User: The target is ferredoxin from Clostridia.

Target sequence: MTMNINEKKALYAFGCPNHQATIQRLRLLTALTPDPRTKKFFLNLIVKLSDDDMESRYTDFYYDVRIEMESTFFKGRKYEP

Starting antibody Fv: VH: DVQLQESGPGLVKPSQSLSLTCTVTGYSITGGFLLNWIRQFPGNKLEWMGYIYDFGIIFYNPSLKSRISITRDTSKNQFFLQLNSVTTEDTATYYCAIGFKGFDYWGQGTLVTVSA VL: DIVLTQSPTIMSVSPGEKVTLTCSASSSNSLAEIYWYQQKPGSSPKVWIYSTSNLASGVPARFSGSGSGTSYSLTISSMEAEDAASYFCLQSSVLSRTFGGGTKLELK

In silico complex, binder last:
């Protein structure tokens, strides 16, 4: 399964290492977002994350996304709050 | 390096609107951080006021939701706070802050006094 | 709707003593993350500990964070003068950010 840059940004901003918690966060965000196009974006992301074998791979995938986004935003510097 | 600077009037009369600008340098505000407003009251209590994010996503503290508006201008790399119908209880130091989940970068803060 | 309680409001500690600051949430939220901020007079808050236990860049190793559920703490293994400051916990979730009331840590 592949994600585009906007899906990765959203996963990094709103997700966490726990698969079910991330899905619950995205469902909540979807319910509270009034714009239909944005709502469809989050629904599609939830569908991608709900693939049958995603649960076992999710935590590693999340950390891969985190590393990619941190490299993208800080030009080779690791992000540290 | 990332820097944030609040600007706007330091004195506002009751019943008027408070308007502040956060100018961001060293980071594009479309880069995936949540763009927050926070205030600190006399006595040091902190209150998160709301954030704006990509895709037009905006969330407000429920205690403020009828009075607050947060907007942004990506071409100027700025985001804005408007708080309507202010009272003396809105006197506080106002901060802008950004981060993915927490508040990783903060402005220096600007004191807004609400007084007749 | 979440209330974060930090007690005591003021704590005075001698140099070299172990310090434990507490942050209690009114309810558990598995979707939320706990942050700690340090603030000195005249300055903005600074992120000190993120995601319960991770030290922010530049934070001395004498600091640590722990906790789960409704009970969280920030610990300083040995108090130093530069650690005197106010410390705030933050519960962060998708929709809300709630600060604790803060603890002012003073050097005795």
């Amino acid at each position: 399964m592949t994600m585009n840059i906007n899906e990765k940004k959203a996963l990094y901003a709103f997700g966490c290492p726990n698969h079910q918690a991330t899905i619950q966060r995205l469902r909540l965000l979807t319910a509270l977002t009034p714009d239909p196009r944005t709502k469809k974006f989050f629904l599609n992301l939830i569908v991608k994350l709900s693939d049958d074998d995603m649960e076992s791979r999710y935590t590693d995938f999340y950390y891969d996304v985190r590393i990619e986004m941190e490299s993208t935003f800080f030009k080779g510097r690791k992000y540290e709050p | 390096d990332v820097q944030l600077q609040e600007s706007g009037p330091g004195l506002v009369k009751p019943s008027q609107s408070l308007s502040l600008t956060c100018t961001v340098t060293g980071y594009s505000i479309t880069g995936g951080f949540l763009l927050n407003w926070i205030r600190q009251f006399p006595g040091n209590k902190l209150e998160w006021m709301g954030y704006i994010y990509d895709f037009g996503i905006i969330f407000y503290n429920p205690s403020l939701k009828s009075r607050i508006s947060i907007t942004r201008d990506t071409s100027k790399n700025q985001f804005f706070l408007q708080l309507n119908s202010v009272t003396t209880e809105d006197t506080a130091t106002y901060y802008c802050a950004i981060g993915f989940k927490g508040f990783d970068y903060w402005g220096q803060g600007t004191l807004v006094t609400v007084s007749a | 709707d979440i209330v974060l309680t930090q007690s005591p409001t003021i704590m005075s500690v001698s140099p070299g003593e172990k310090v434990t600051l507490t942050c209690s949430a009114s309810s558990s939220n598995s979707l939320a993350e706990i942050y700690w901020y340090q603030q000195k007079p005249g300055s903005s808050p600074k992120v000190w500990i993120y995601s319960t236990s991770n030290l922010a860049s530049g934070v001395p190793a004498r600091f640590s964070g722990s906790g789960s559920g409704t009970s969280y703490s920030l610990t300083i293994s040995s108090m130093e003068a530069e650690d005197a400051a106010s410390y705030f916990c933050l519960q962060s979730s998708v929709l809300s950010r709630t600060f604790g009331g803060g603890t002012k840590l003073e050097l005795k």

Reply: Every structure and binding outcome here comes from computation, not experiment.

User: Do H:Phe33 to Leu and H:Tyr105 to Trp give the target a stronger partner? H:Phe33 rests against target Phe74 and Tyr79, while H:Tyr105 grazes Phe74.

Reply: No, a predicted equivalent, so the starting design remains the template, our best so far. Both new side chains meet Phe74 and Tyr79, and the larger tryptophan may offset the smaller leucine. H: and L: mark the antibody's heavy and light chains, each numbered sequentially; unprefixed residues are the target's.

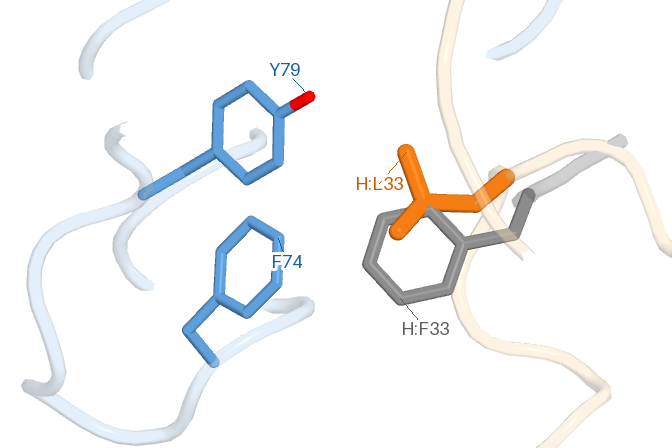
H:Phe33 to Leu beside Phe74 and Tyr79, with the old side chain gray, the new one orange and target residues blue. Dashes in these pictures mark polar contacts in a single prediction; the text counts only contacts that most of the models share.

User: Is binding impaired by H:Gly31 to Ser? The glycine only brushes Phe73.

Reply: No, predicted binding is preserved, and the template stays. Serine sits against Phe73, but probably buries too little surface to matter.

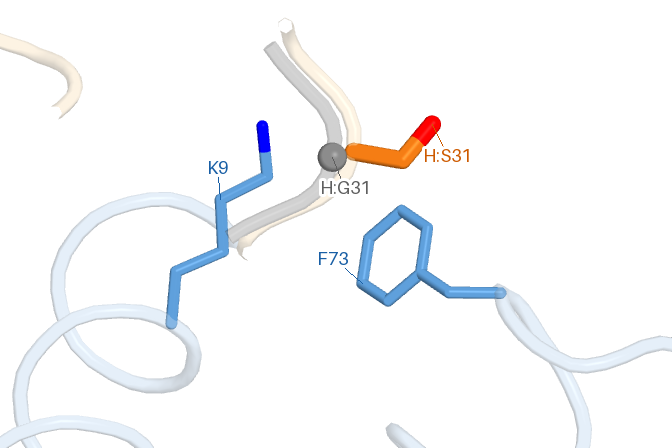
H:Gly31 to Ser, with Lys9 and Phe73.

User: How do H:Gly31 to Ala, L:Glu33 to Asp and L:Leu95 to Ile affect the bound state? H:Gly31 skims Phe73, L:Glu33 skims Arg25, and L:Leu95 contacts Leu28 and Leu32.

Reply: Its modelled stability is essentially unaltered, so the template stands, although the pose shifts. Alanine grazes Lys9 and Phe73, aspartate finds no lasting contact, and isoleucine keeps only Leu28. These lost contacts seem dispensable here.

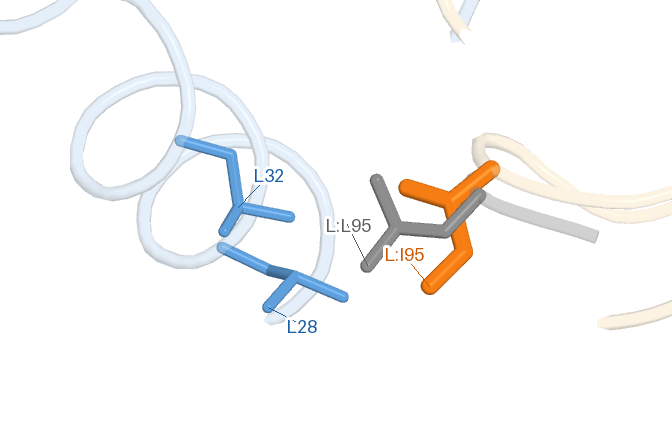
L:Leu95 to Ile, with Leu28 and Leu32.

User: Do H:Lys101 to Arg, L:Leu31 to Gln and L:Ser57 to Ala make a stronger partner? H:Lys101 hydrogen-bonds to Tyr62 and the Gly15 backbone, near Arg25. L:Leu31 touches Ala21 and bonds through its backbone to Arg25; L:Ser57 bonds to Glu80.

Reply: No, an equivalent one by prediction, and none is kept. Arginine adds a hydrogen bond to the Tyr12 backbone but lies near both Arg25 and Arg66, which repel it. Glutamine meets Cys16, and alanine loses the Glu80 bond. Gains and losses may cancel.

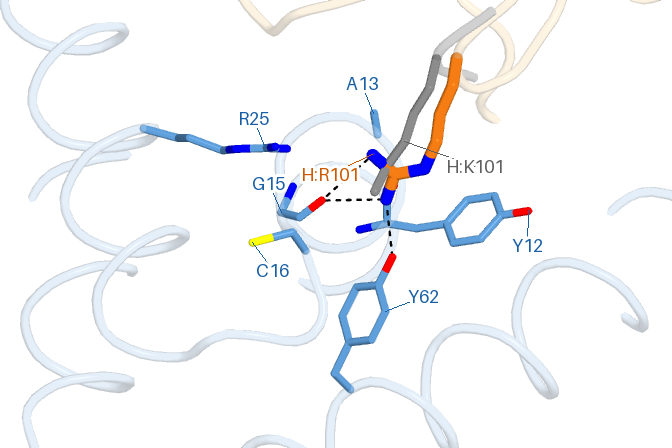
H:Lys101 to Arg, with Tyr12, Gly15, Arg25 and Tyr62.

User: Is binding impaired by H:Gly32 to Arg, H:Phe59 to His and L:Glu33 to Arg? H:Gly32 just reaches Ala13, H:Phe59 lies against Leu29 and Leu32, and L:Glu33 grazes Arg25.

Reply: Yes, predicted binding is severely impaired, and the template stays. The variant has no reliable modelled placement, so its contacts are unknown. Crowding at H:32, a more polar ring against the leucines, or repulsion from Arg25 could each contribute.

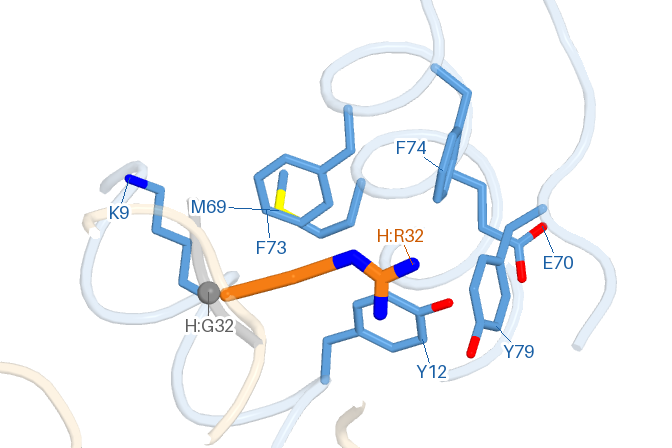
H:Gly32 to Arg, laid onto the earlier pose, with Lys9, Tyr12, Met69 and Phe73.

User: What is the impact of H:Tyr53 to Phe, H:Asp54 to Glu and L:Leu95 to Glu? H:Tyr53 contacts Ala13 and Phe14, H:Asp54 has no consistent partner, and L:Leu95 touches Leu28 and Leu32.

Reply: The modelled bound state is stabilised, and this variant becomes the template. H:Phe53 adds contact with Lys9, H:Glu54 forms a salt bridge with that lysine, and L:Glu95 retains only Leu32. Glutamate's longer reach toward Lys9 plausibly helps, though no replacement is tested alone.

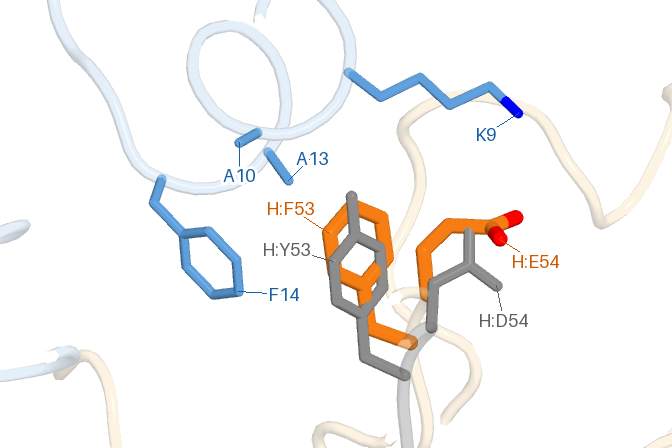
H:Tyr53 to Phe and H:Asp54 to Glu, with Lys9, Ala13 and Phe14.

User: Does H:Thr30 to Ser give a stronger partner? The threonine's backbone hydrogen-bonds to Lys9.

Reply: No, a computed equivalent, leaving the template unchanged. Serine keeps that bond, which presumably has no need of threonine's methyl group.

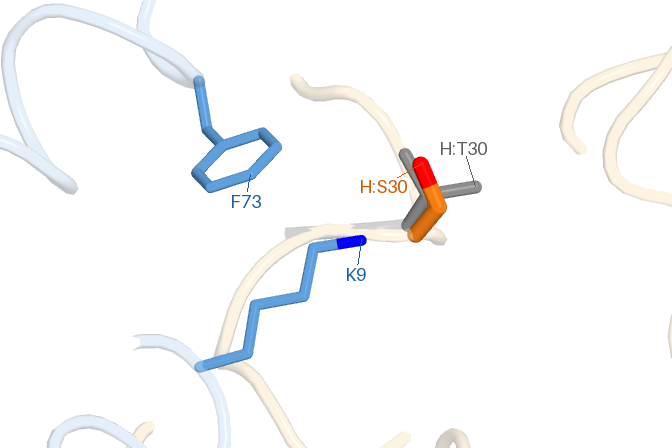
H:Thr30 to Ser, with Lys9 and Phe73.

User: Is binding impaired by H:Ile57 to Tyr? The isoleucine nestles among Phe14, Leu29 and Phe42.

Reply: Yes, sharply in the prediction, so isoleucine stays. Tyrosine keeps Leu29 but trades the phenylalanines for Thr33 and Thr38, while H:Phe59 loses Leu29. The long, polar-tipped ring probably fits poorly in this hydrophobic patch and disturbs its neighbours.

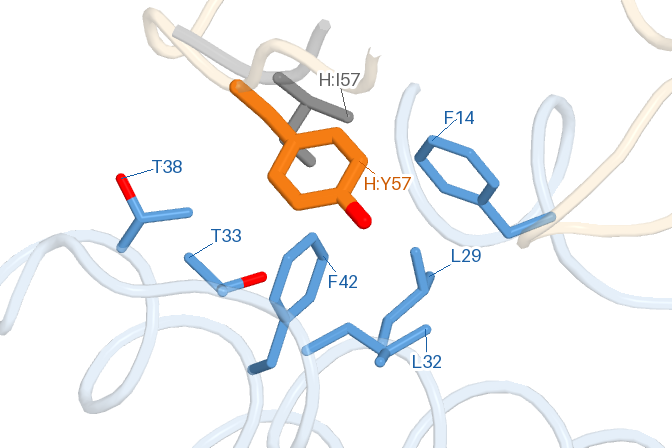
H:Ile57 to Tyr, with Phe14, Leu29, Thr33, Thr38 and Phe42.

User: How would you characterise H:Phe55 to Trp together with H:Tyr105 to Phe? H:Phe55 touches Asn6, Ala10 and Phe41, and H:Tyr105 leans on Tyr79.

Reply: The bound state is predicted to be stabilised, and both enter the template. Tryptophan keeps the old contacts, adds Lys9 and Phe42, and bonds through its backbone to Thr38. H:Phe105 still meets Tyr79. The broader ring's coverage of the target helices is the likelier cause, but the pair isn't separated.

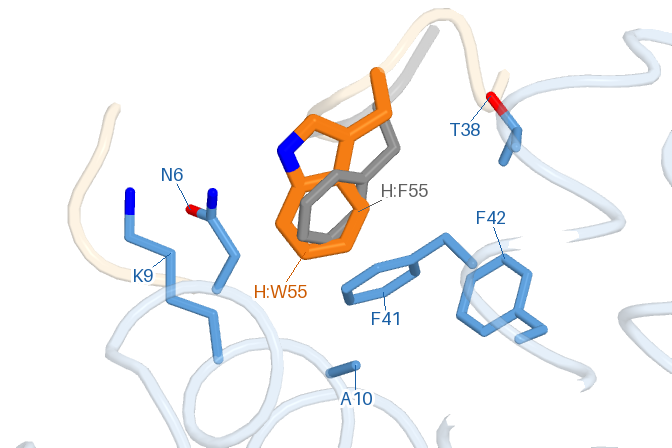
H:Phe55 to Trp, with Asn6, Lys9, Ala10, Thr38, Phe41 and Phe42.

User: Do H:Tyr27 to Leu and H:Leu34 to Tyr yield a stronger partner? The old residues contact Phe74 and Phe14, respectively.

Reply: No, a much weaker one by prediction, and neither is kept. H:Leu27 still touches Phe74, while H:Tyr34 meets Phe14 and Ala13, hydrogen-bonding to the latter's backbone. Elsewhere, H:Thr30 loses its Lys9 bond, H:Phe33 leaves Tyr79 and H:Trp55 leaves Phe42. The bulkier tyrosine may displace its neighbours, though losing the H:27 ring could also matter.

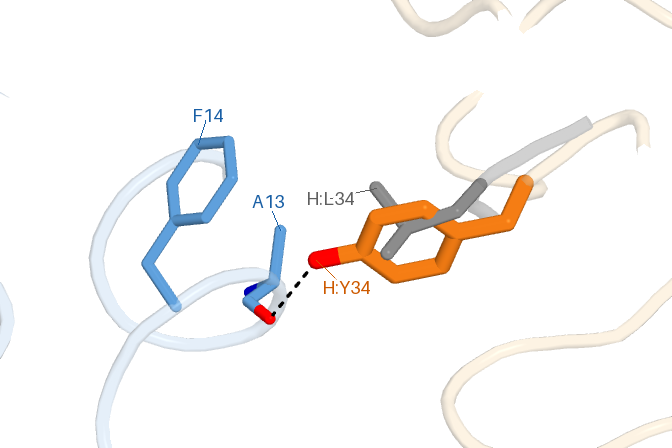
H:Leu34 to Tyr, with Ala13 and Phe14.

User: Is binding impaired by H:Phe100 to Tyr? The phenylalanine lies against Tyr12 and Tyr79.

Reply: Not at all; predicted binding is enhanced, and the template takes this replacement. Tyrosine retains both contacts, reaches Arg66, hydrogen-bonds to Tyr62 and makes a backbone bond to Tyr79. Only a hydroxyl is added, so the gain likely comes from giving it a polar partner while preserving the ring's fit.

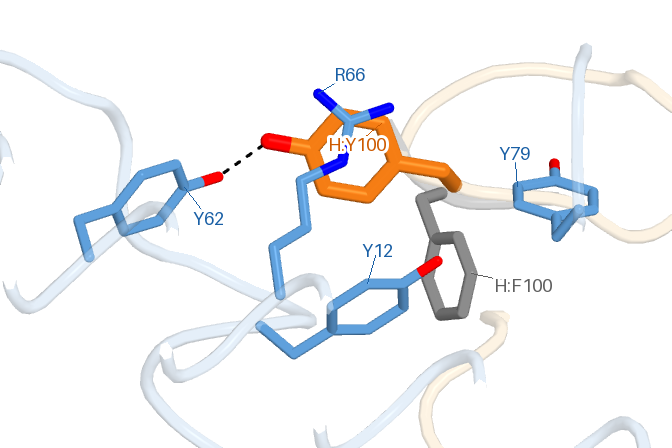
H:Phe100 to Tyr, with Tyr12, Tyr62, Arg66 and Tyr79.

User: What do H:Tyr100 to Phe and L:Leu31 to Phe do to the bound state? H:Tyr100 has the contacts just described, and L:Leu31 touches Gln24 and Arg25.

Reply: The modelled complex is destabilised, so the template holds. H:Phe100 loses Tyr62 and Arg66. L:Phe31 moves to Asn18 and Ala21, keeping the backbone bond to Arg25. The result fits the hydroxyl's apparent value, although the light-chain replacement may contribute.

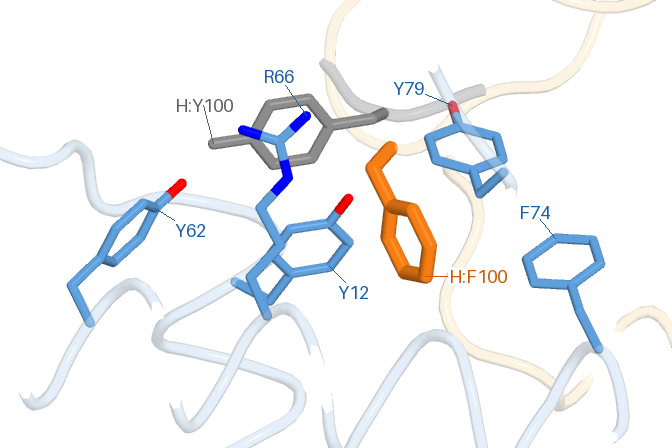
H:Tyr100 to Phe, with Tyr12, Tyr62, Arg66 and Tyr79.

User: Do H:Glu54 to Ala, H:Trp55 to Arg and L:Ser57 to Thr produce a stronger partner? H:Glu54 pairs with Lys9, H:Trp55 spans residues including Asn6, Phe41 and Phe42, and L:Ser57 bonds to Glu80 and Pro81.

Reply: No, a far weaker one is predicted, and the template stays. The pose shifts, neither heavy-chain replacement holds onto the target, and threonine bonds to the Phe74 backbone instead. Removing the salt bridge and the large ring together probably unseats this loop, and arginine may be unwelcome near Lys9.

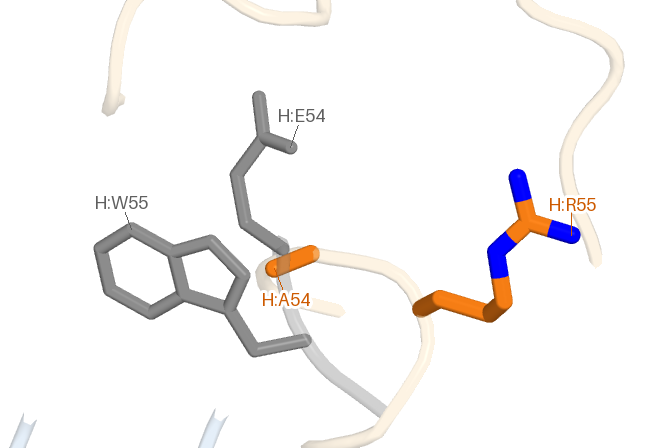
H:Trp55 to Arg and H:Glu54 to Ala, with the old binder laid onto the new pose and no target residue close enough to draw.

User: Is binding impaired by H:Thr30 to Gly, H:Phe33 to Leu and H:Asp104 to Glu? H:Thr30's backbone bonds to Lys9, and H:Phe33 contacts Tyr12, Phe74 and Tyr79. H:Asp104 bonds to Tyr79 and touches Pro81.

Reply: Yes, it is computed to be impaired, and none carries forward. Glycine keeps its bond, leucine retains only Tyr12, and glutamate holds Tyr79 but loses Pro81. H:Tyr100 exchanges its Tyr62 and Tyr79 bonds for one to Arg66. Thinner aromatic packing may hurt, but leucine was tolerated alongside H:Trp105, so blame remains uncertain.

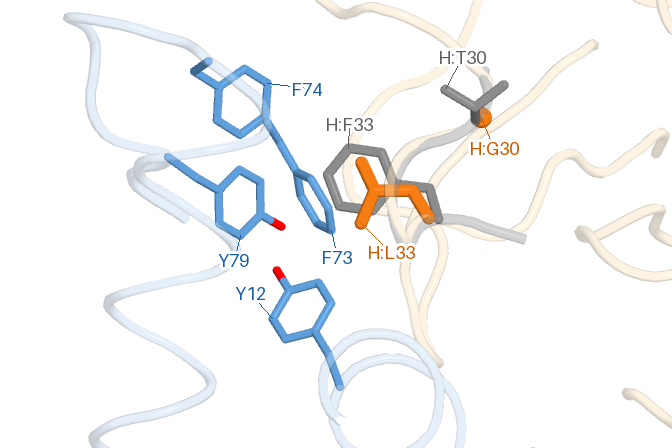
H:Phe33 to Leu and H:Thr30 to Gly, with Tyr12, Phe73, Phe74 and Tyr79.

User: How does the bound state respond to H:Gly32 to Pro, H:Glu54 to Tyr and L:Tyr50 to Arg? H:Gly32 lightly brushes Lys9, Tyr12, Ala13 and Phe73. H:Glu54 salt-bridges to Lys9, and L:Tyr50 rests on Pro81.

Reply: It is stabilised in the prediction, making this the template. Proline fits against Lys9, Tyr12, Met69 and Phe73. Tyrosine hydrogen-bonds to Asn6 and Lys9, and arginine to the Pro81 backbone. H:Gly26 and H:Ser28 gain backbone bonds with Lys75 and Phe73, though H:Trp55 loses some contacts. Proline may fill a gap and stiffen its loop, but credit can't be divided. The Lys9 salt bridge appears replaceable.

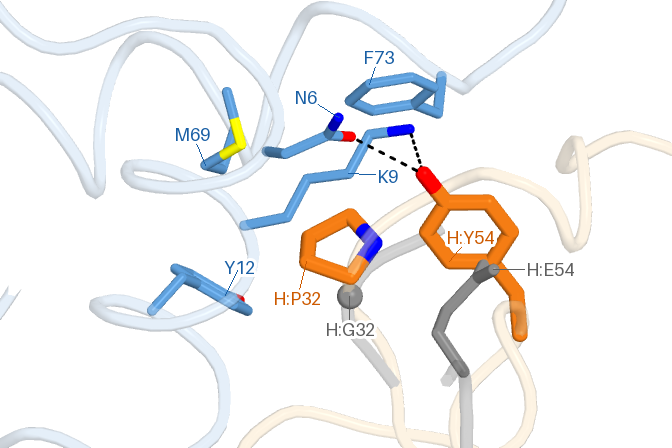
H:Gly32 to Pro and H:Glu54 to Tyr, with Asn6, Lys9, Tyr12, Met69 and Phe73.

User: Do H:Tyr54 to Gln, H:Lys101 to Val and L:Glu33 to Gln give a stronger partner? H:Tyr54 bonds to Asn6 and Lys9, H:Lys101 bonds to the Gly15 backbone, and L:Glu33 now salt-bridges to Arg25.

Reply: No, a weaker one in the model, so the template remains. H:Gln54 bonds only to Lys9, while H:Val101 and L:Gln33 merely graze Arg25. The new backbone bonds to Phe73 and Lys75 also vanish. These polar losses likely outweigh any relief from removing a positive charge near Arg25.

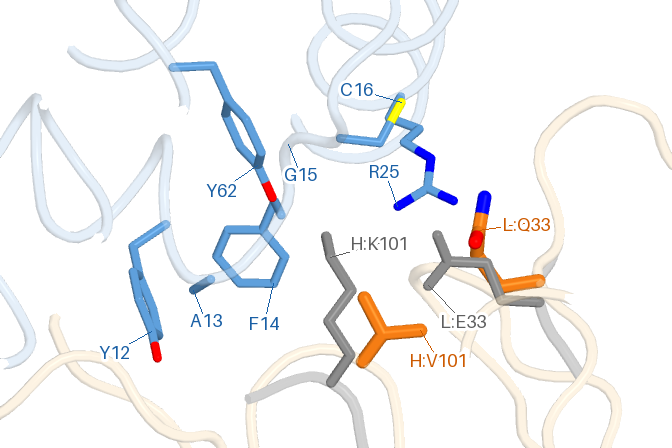
H:Lys101 to Val and L:Glu33 to Gln, with Gly15, Arg25 and Tyr62.

User: Which design is best overall, and what does this target want?

Reply: The best carries H:Pro32, H:Phe53, H:Tyr54, H:Trp55, H:Tyr100, H:Phe105, L:Arg50 and L:Glu95. It is predicted to bind far better than the start, with a confidently modelled interface.

Final sequence: VH: DVQLQESGPGLVKPSQSLSLTCTVTGYSITGPFLLNWIRQFPGNKLEWMGYIFYWGIIFYNPSLKSRISITRDTSKNQFFLQLNSVTTEDTATYYCAIGYKGFDFWGQGTLVTVSA VL: DIVLTQSPTIMSVSPGEKVTLTCSASSSNSLAEIYWYQQKPGSSPKVWIRSTSNLASGVPARFSGSGSGTSYSLTISSMEAEDAASYFCLQSSVESRTFGGGTKLELK

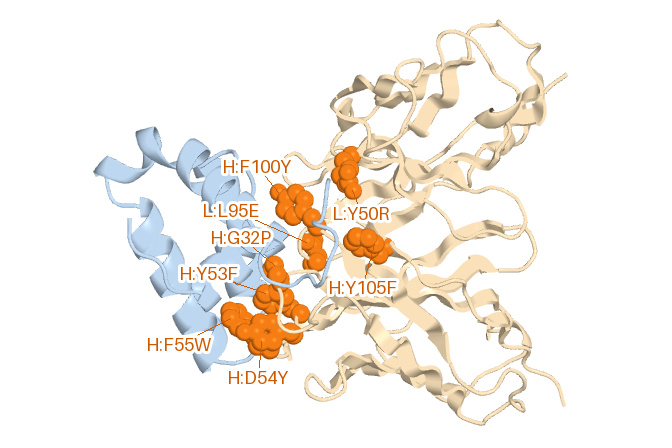
The whole final complex, with the target pale blue, the binder pale orange and side chains that differ from the start as orange spheres.

The predictions favor a closely fitted hydrophobic surface, mostly from the heavy chain. That means aromatics at H:27, H:33 and H:105 against the Phe73, Phe74 and Tyr79 region, proline at H:32, and a large ring at H:55 by Phe41. Around Phe14, they favor phenylalanine at H:53 and compact aliphatic side chains at H:34 and H:57, with H:Phe59 covering Leu29 and Leu32.

They also favor polar groups with partners in reach: H:Tyr100 for Tyr62, tyrosine or glutamate at H:54 for Lys9, lysine or arginine at H:101 for the Gly15 backbone, L:Glu33 for Arg25 and L:Arg50 for Pro81. Small changes at H:30 and H:31 seem to matter little.

The clearest thing to avoid is tyrosine at H:57. Tyrosine at H:34, arginine at H:32, H:55 or L:33, and stripping polar contacts also accompany weaker predicted binding, though only in combinations. Of all these preferences, those at H:57 and H:100 are the firmest, because each rests on a lone replacement.